Scientist: The surface the binder covers is a stretch of loops and neighbouring helices on a YqiA/YcfP family alpha/beta fold hydrolase from Croceibacter atlanticus.

The target sequence is: MNILYLHGLDSSLSEEKLEVLKPHGNIFYPQLDYRENSNCLDYVLKQYKDLKFHAIIGSSMGGFLGYHISNALNAPALLFNPALAYRTVHQDMRLIINDKPNYKSLILGAKDTVVTPVSTLDFVSHHINSKTNFSIKIRQELEHRIPVNIFEEEVKIFFNQVITTNK

The starting minibinder, 82 residues long, is: SMEEEYFEKPEKFEEFVEDMKKDDELFEKFKEFIYENLPVDEDVKKRVEKMNVEELVENIRPYLGLGVLRKAVKFYRKYKGQ

Predicted complex (target, then binder):
Amino acid sequence: MNILYLHGLDSSLSEEKLEVLKPHGNIFYPQLDYRENSNCLDYVLKQYKDLKFHAIIGSSMGGFLGYHISNALNAPALLFNPALAYRTVHQDMRLIINDKPNYKSLILGAKDTVVTPVSTLDFVSHHINSKTNFSIKIRQELEHRIPVNIFEEEVKIFFNQVITTNK
Amino acid sequence: SMEEEYFEKPEKFEEFVEDMKKDDELFEKFKEFIYENLPVDEDVKKRVEKMNVEELVENIRPYLGLGVLRKAVKFYRKYKGQ
């Protein structure tokens, strides 16, 4: 499997989280400067235009980007505290047509004060009739940053789901 | 901003969607608004031109709250006789 990981604002994929992902396939985790590049969507799509991705994983700003890349590539996505409704750093977007059903697993922190679960649930409520099949989990202990143990747990669940549905 | 939040309220957005179903000129103007504020390739534009209101709306919902759609509030308010 080819797996795209998208980090959040001013962040990167930690070595511990990379080790969690490696058993599941080939991991692509570009370093993105959302502040200096307002067109990160196009950058990622052009950089990997010749690759087929089987899974998209993202956090915060990378969850926002991963949401749209999942639609563009028709790939399942695992999104942690995705900044879907509002972002503090501007990103240019192109219109992406979602032609096929896709799966998105959203993991929301009940204690997240940066990307609130209320704002994310409100966003999703406007997409009930979309071609996206949503799985939404609110974790009561979870804040904005995702501890490695929770990341590992949700990653294992996600890939088990992806393998089972893809046959 | 307050204008972006106003447009994103479920009841106001659904009202706008229903208006487009009843008003072909409004729907065409909104498509022009989309083309001016979101980059689209010619192939994507051809696909959008074949869409009904519901199909277009389903594809643009992820962009609500983006800076490019901040102007959508002004567009909708002009339509409502503001």

What does Leu38→Phe do in a loop of the binder?

Colleague: All the structures and binding effects here are computed, not measured. The starting design has no reliable placement on the target, so what Leu38 or any other original residue touches is unknown. Predicted binding stays about the same. A larger, aromatic side chain leaves the placement unresolved, and the edit is dropped.

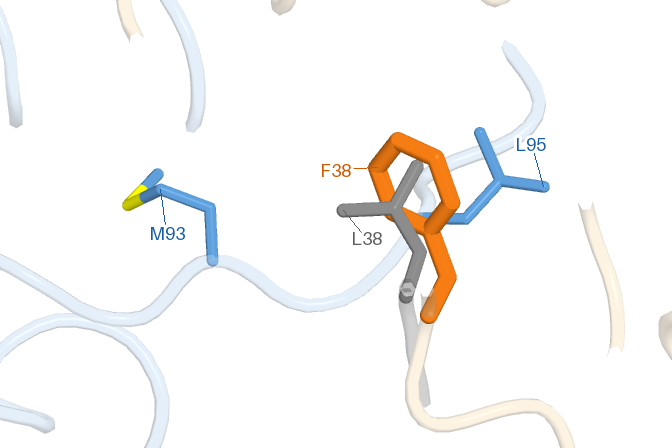
Leu38→Phe, with the old side chain gray, the new one orange, and target Met93 and Leu95 blue. Each close-up shows one of several predicted models, with close polar atoms joined by dashes; the text follows the consensus of the predictions, so the two can differ.

Scientist: What about Tyr63→Ile, in the binder's fourth helix?

Colleague: It is expected to bind about as well as the start, and is not kept. Losing the ring and hydroxyl has no evident cost while the binder lacks a clear position.

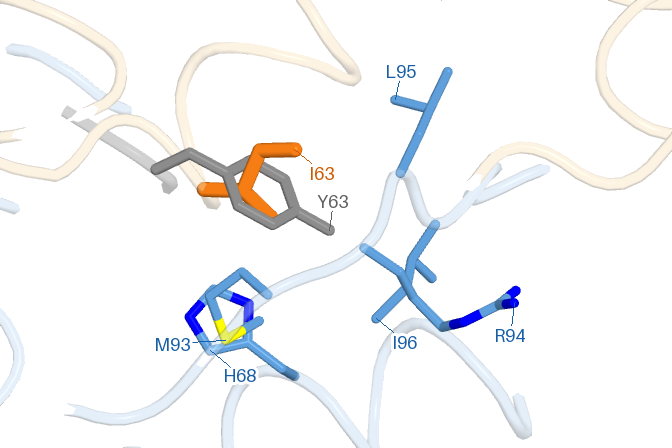
Tyr63→Ile, with target His68 and Met93 through Ile96.

Scientist: And Val40→Trp, in the binder loop?

Colleague: That gives a poorer predicted binder. The bulky indole may fit badly where a small, branched valine sits.

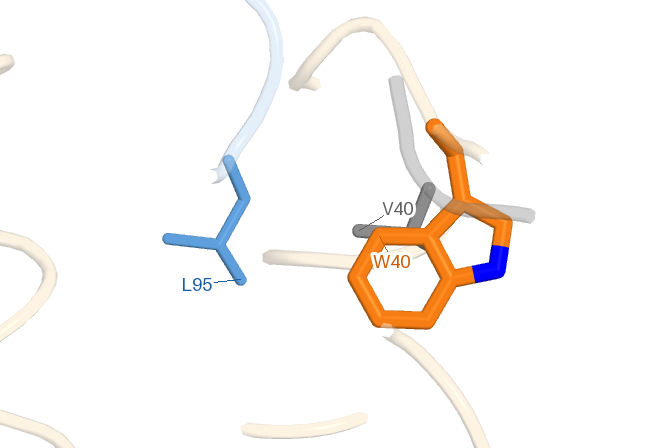
Val40→Trp, with target Leu95.

Scientist: How does Tyr63→Trp fare in the fourth helix?

Colleague: It is expected to be a weaker binder than the start. Since isoleucine is tolerated here, size may be the trouble, though no dependable contacts confirm it.

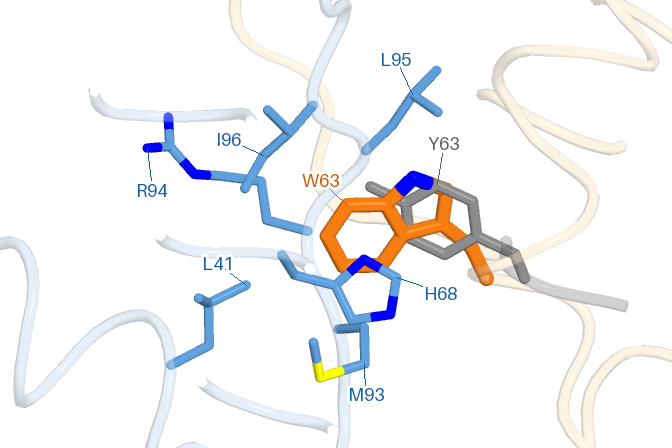
Tyr63→Trp, with target Leu41, His68 and Met93 through Ile96.

Scientist: What happens with Ile60→Phe, in the same helix?

Colleague: The result is a poorer predicted binder. Both residues are hydrophobic, but replacing a branched chain with a broad ring could disturb how the helix packs.

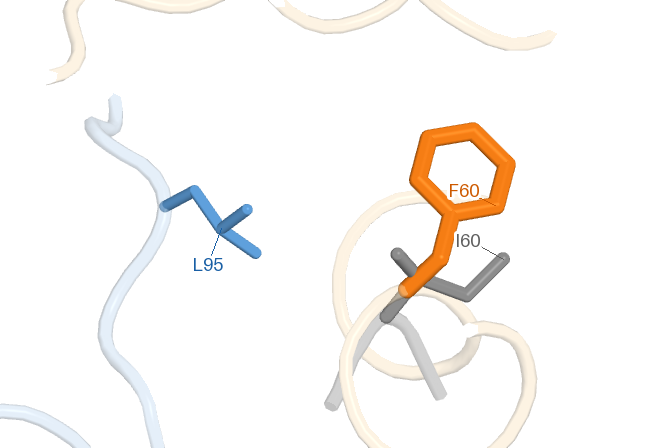
Ile60→Phe, with target Leu95.

Scientist: And Val44→Leu, in the binder's third helix?

Colleague: A weaker binder is expected. Leucine is only one carbon larger and branches farther from the backbone, so this position may be sensitive to shape.

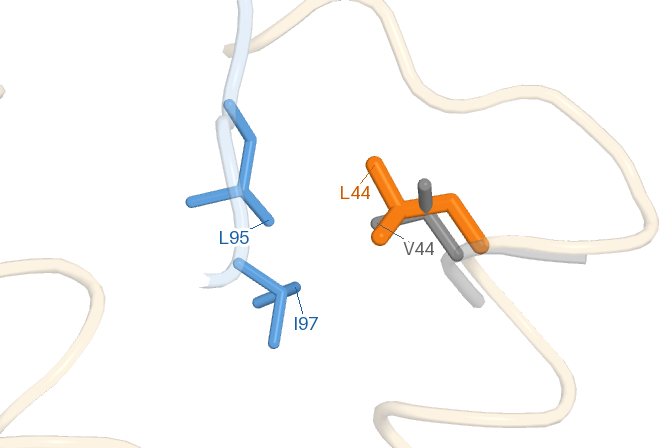
Val44→Leu, with target Leu95 and Ile97.

Scientist: What does Asn59→Pro do in the fourth helix?

Colleague: It makes a poorer predicted binder. Proline restricts the backbone and lacks an amide hydrogen, which might distort the helix.

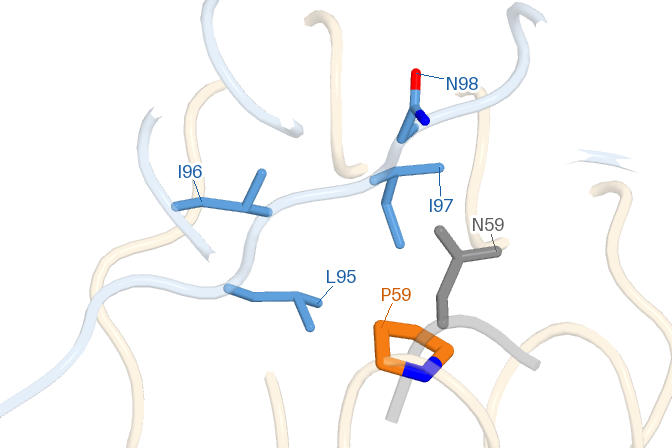
Asn59→Pro, with target Leu95 through Asn98.

Scientist: How about Glu14→Asp/Pro62→Glu, in the binder's first and fourth helices?

Colleague: This design is expected to be a weaker binder. One edit shortens an acidic side chain, and the other trades a rigid ring for a flexible acid. Their effects cannot be separated.

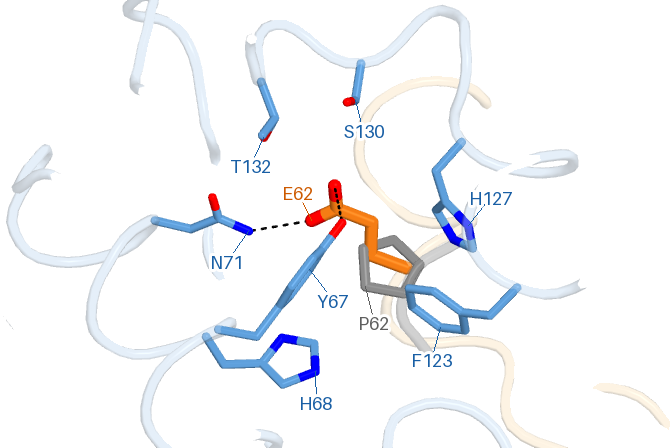
Pro62→Glu, with target residues including Tyr67, His68 and His127.

Scientist: What comes of Val44→Tyr, in the third helix?

Colleague: A poorer predicted binder than the start. As with leucine, a larger side chain may not suit the space valine occupies.

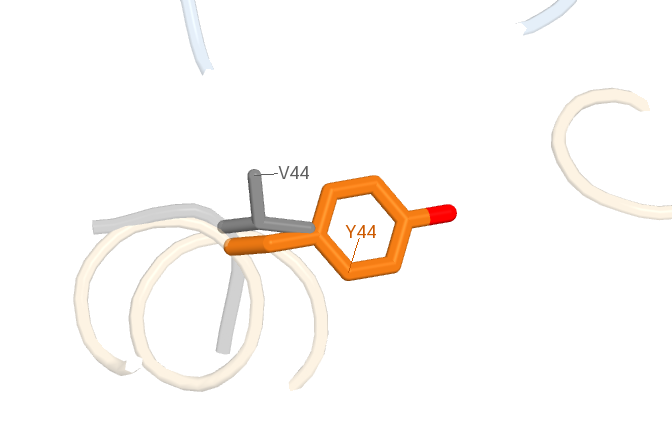
Val44→Tyr, with the old binder laid onto the new pose and no target residue close enough to draw.

Scientist: And Arg61→Leu, in the fourth helix?

Colleague: That is expected to be a weaker binder. It gives up a positive charge and hydrogen-bond donors, but with the placement uncertain, no lost partner can be named.

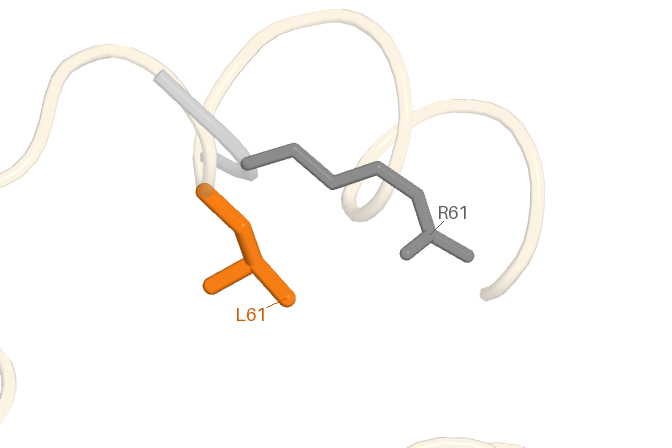
Arg61→Leu, with the old binder overlaid on the new pose and no target residue nearby.

Scientist: What about Tyr63→Lys, further along that helix?

Colleague: It is a poorer predicted binder. Bulk alone cannot explain both this and tryptophan, so perhaps lysine's charge is unwelcome here.

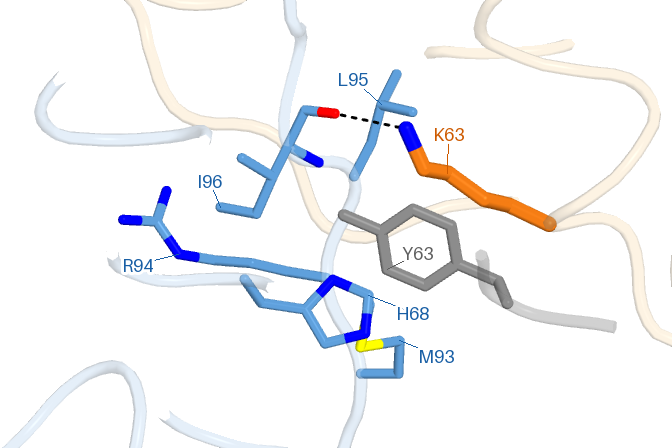
Tyr63→Lys, with target His68 and Met93 through Ile96.

Scientist: How does Val44→Thr/Asn59→Leu do, spanning the third and fourth helices?

Colleague: The pair is expected to make a weaker binder. Threonine keeps valine's shape but adds polarity, while leucine replaces a polar amide with hydrocarbon. Either could be responsible.

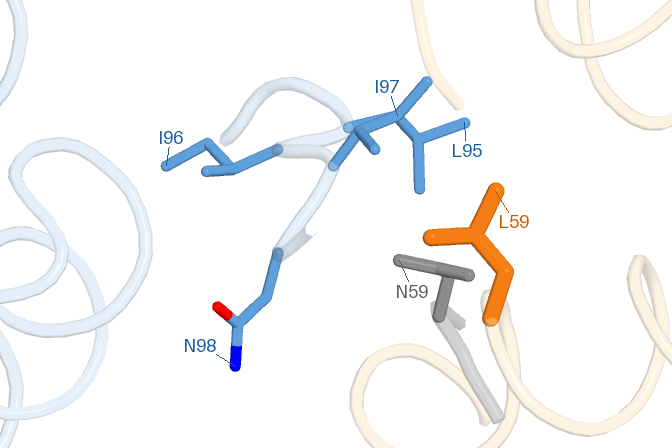
Asn59→Leu, with target Leu95 through Asn98.

Scientist: And Tyr63→Asn, in the fourth helix?

Colleague: It is neither a better nor a poorer predicted binder, so tyrosine stays. In this background, the position seems to tolerate smaller, neutral residues more readily than tryptophan or lysine.

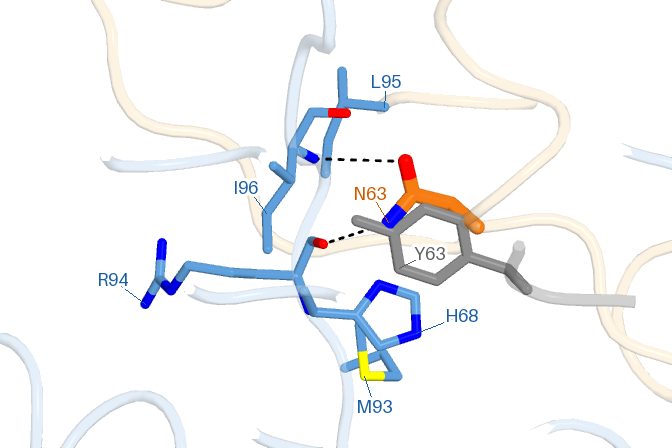
Tyr63→Asn, with target His68 and Met93 through Ile96.

Scientist: What does Val40→Glu do in the binder loop?

Colleague: A weaker binder is expected, and the start remains the best design so far. Both an acid and a large aromatic fall short here, suggesting a preference for something compact and nonpolar.

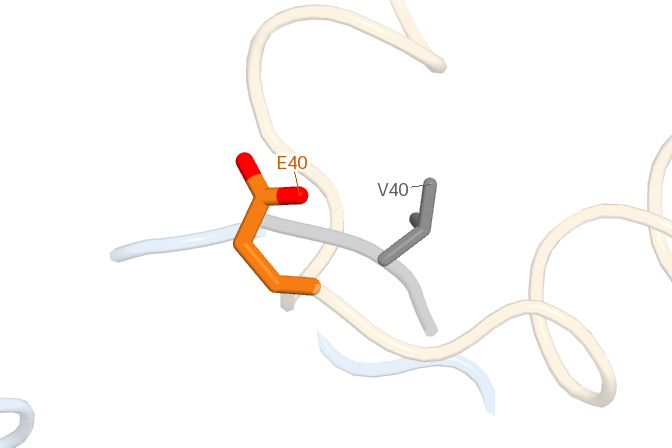
Val40→Glu, with the old binder superimposed on the new pose and no target residue within drawing range.

Scientist: How about Glu8→Asp/Pro39→Lys, in the first helix and that same loop?

Colleague: Neither old residue has known contacts. This is a far better predicted binder, and both edits carry forward into the best design so far.

The binder now has a credible position. Its Lys39 forms a salt bridge with target Asp42 and a hydrogen bond to target Asn39, while its backbone hydrogen-bonds to the backbones of target Met93 and Leu95. It also rests against target Arg94, despite their like charges. Binder Asp8 makes no consistent contact.

Replacing proline supplies a backbone amide hydrogen, which plausibly helps the two loops pair, and lysine's charge suits the nearby acid. That points toward position 39, but neither edit is tested alone.

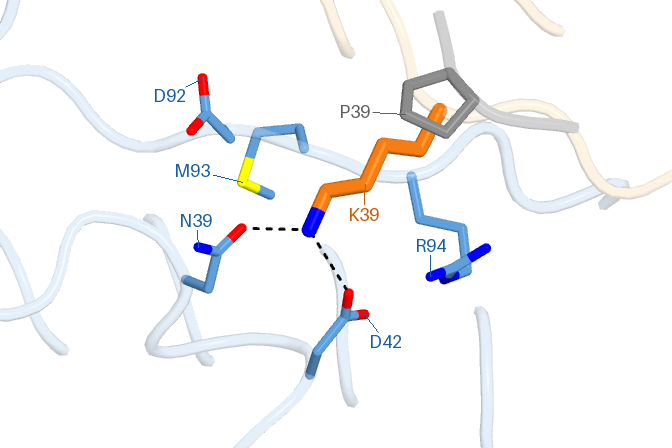
Pro39→Lys, with target Asn39, Asp42, Asp92, Met93 and Arg94.

Scientist: On that design, what does Phe16→Leu do in the first helix?

Colleague: Binder Phe16 has no lasting contact with the target. The edited design is expected to be a stronger binder, and becomes the best design so far.

Leu16 has no regular target partner either, but contacts shift elsewhere. Binder Tyr6 now lies against target Phe123, and binder Phe7 against target Val118 and Asp122, while binder Leu66 leaves target Met93. The smaller side chain may let the first helix settle differently, bringing its aromatic rings onto the target helix.

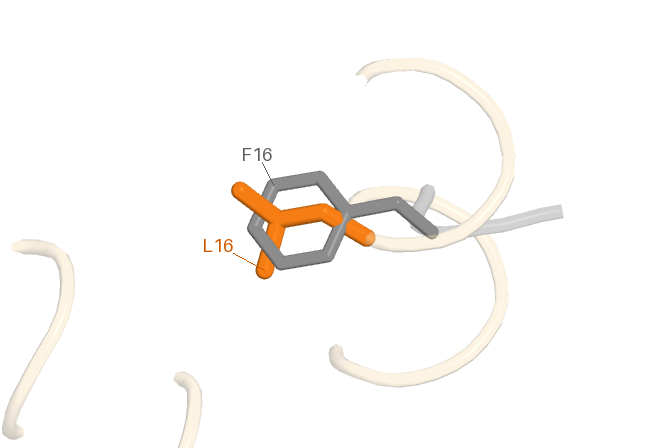
Phe16→Leu, with no target residue near enough to show.

Scientist: And Pro10→Arg, also in the first helix?

Colleague: Binder Pro10 sits against target His126. With arginine, the design is a better predicted binder, so this edit is kept too.

Arg10 still touches target His126, now hydrogen-bonds to it, and reaches target Asp122 to pack against it and form a salt bridge. Binder Tyr6 gains hydrogen bonds to target Asp122 and the backbone of target Phe123. Binder Met2 meets target Thr88, though binder Lys39 loses touch with target Asp92. A long, positive side chain likely suits this acidic spot, and removing proline may also relax the helix.

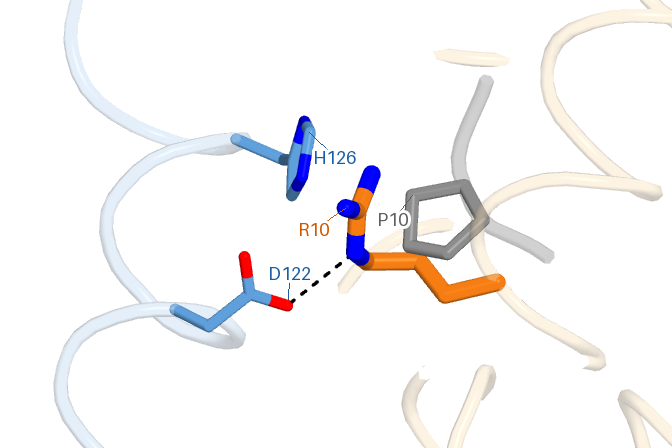
Pro10→Arg, with target Asp122 and His126.

Scientist: What about Glu14→Asn/Val44→Phe, in the first and third helices?

Colleague: Binder Glu14 only grazes target His126, while binder Val44 nestles against target Leu95 and Ile97. The pair gives a poorer predicted binder than the best design so far, and is dropped.

Asn14 holds no steady contact, while Phe44 keeps valine's partners and adds target Ile96. Binder Lys39 gains packing with target Met93, but binder Leu38 loses it. Binder Arg10 stops packing against target Asp122, and the salt bridge from binder Asp41 to target Arg94 disappears. The ring may push neighbouring contacts out of place, which would fit the leucine and tyrosine trials at this position, although the edit at 14 could contribute.

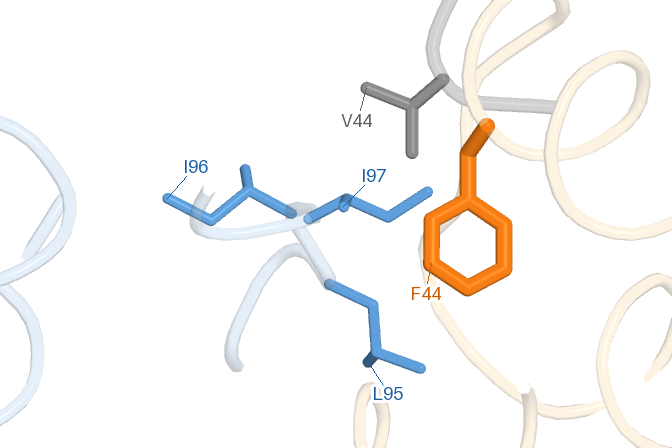
Val44→Phe, with target Leu95, Ile96 and Ile97.

Scientist: Which design is best overall?

Colleague: The one carrying Glu8→Asp/Pro10→Arg/Phe16→Leu/Pro39→Lys. It is expected to be a far stronger binder than the start, and its interface is modelled with confidence.

Its sequence is: SMEEEYFDKREKFEELVEDMKKDDELFEKFKEFIYENLKVDEDVKKRVEKMNVEELVENIRPYLGLGVLRKAVKFYRKYKGQ

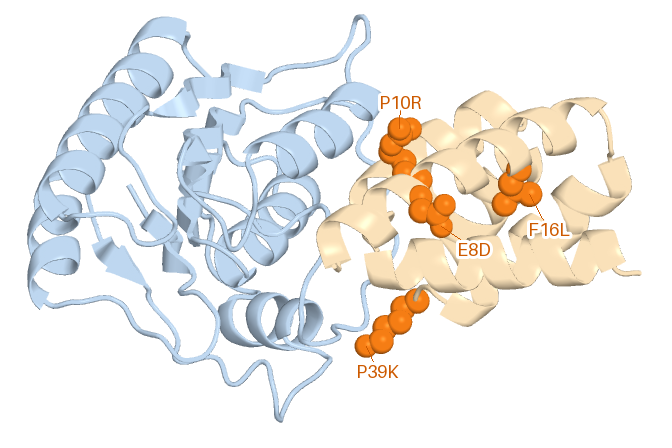
The whole final complex, with the target pale blue, the binder pale orange, and side chains that differ from the start as orange spheres.

Scientist: So what does this target want from a binder?

Colleague: The predictions favor a binder loop that pairs with the backbone of target Met93 and Leu95, with lysine at binder position 39 reaching target Asn39 and Asp42. Around it, the nonpolar binder residues Leu38, Val40 and Val44 cover the strip formed by target Met93, Leu95 and Ile97. Binder Asp41 and Arg47 supply opposite charges for target Arg94 and Asp99.

On the target helix bearing Asp122, Phe123 and His126, they favor arginine at binder position 10 beside aromatics at 6 and 7, apparently helped indirectly by leucine at 16. Binder Arg61, Pro62 and Tyr63 add contacts around target His127 and His68, and binder Met2, Glu3 and Leu66 lie against target Tyr86.

They disfavor enlarging binder Val44, a large aromatic or an acid at 40, proline at 59, phenylalanine at 60, leucine at 61, and tryptophan or lysine at 63. Most of those cautions come from designs with no reliable placement, so their structural reasons remain tentative.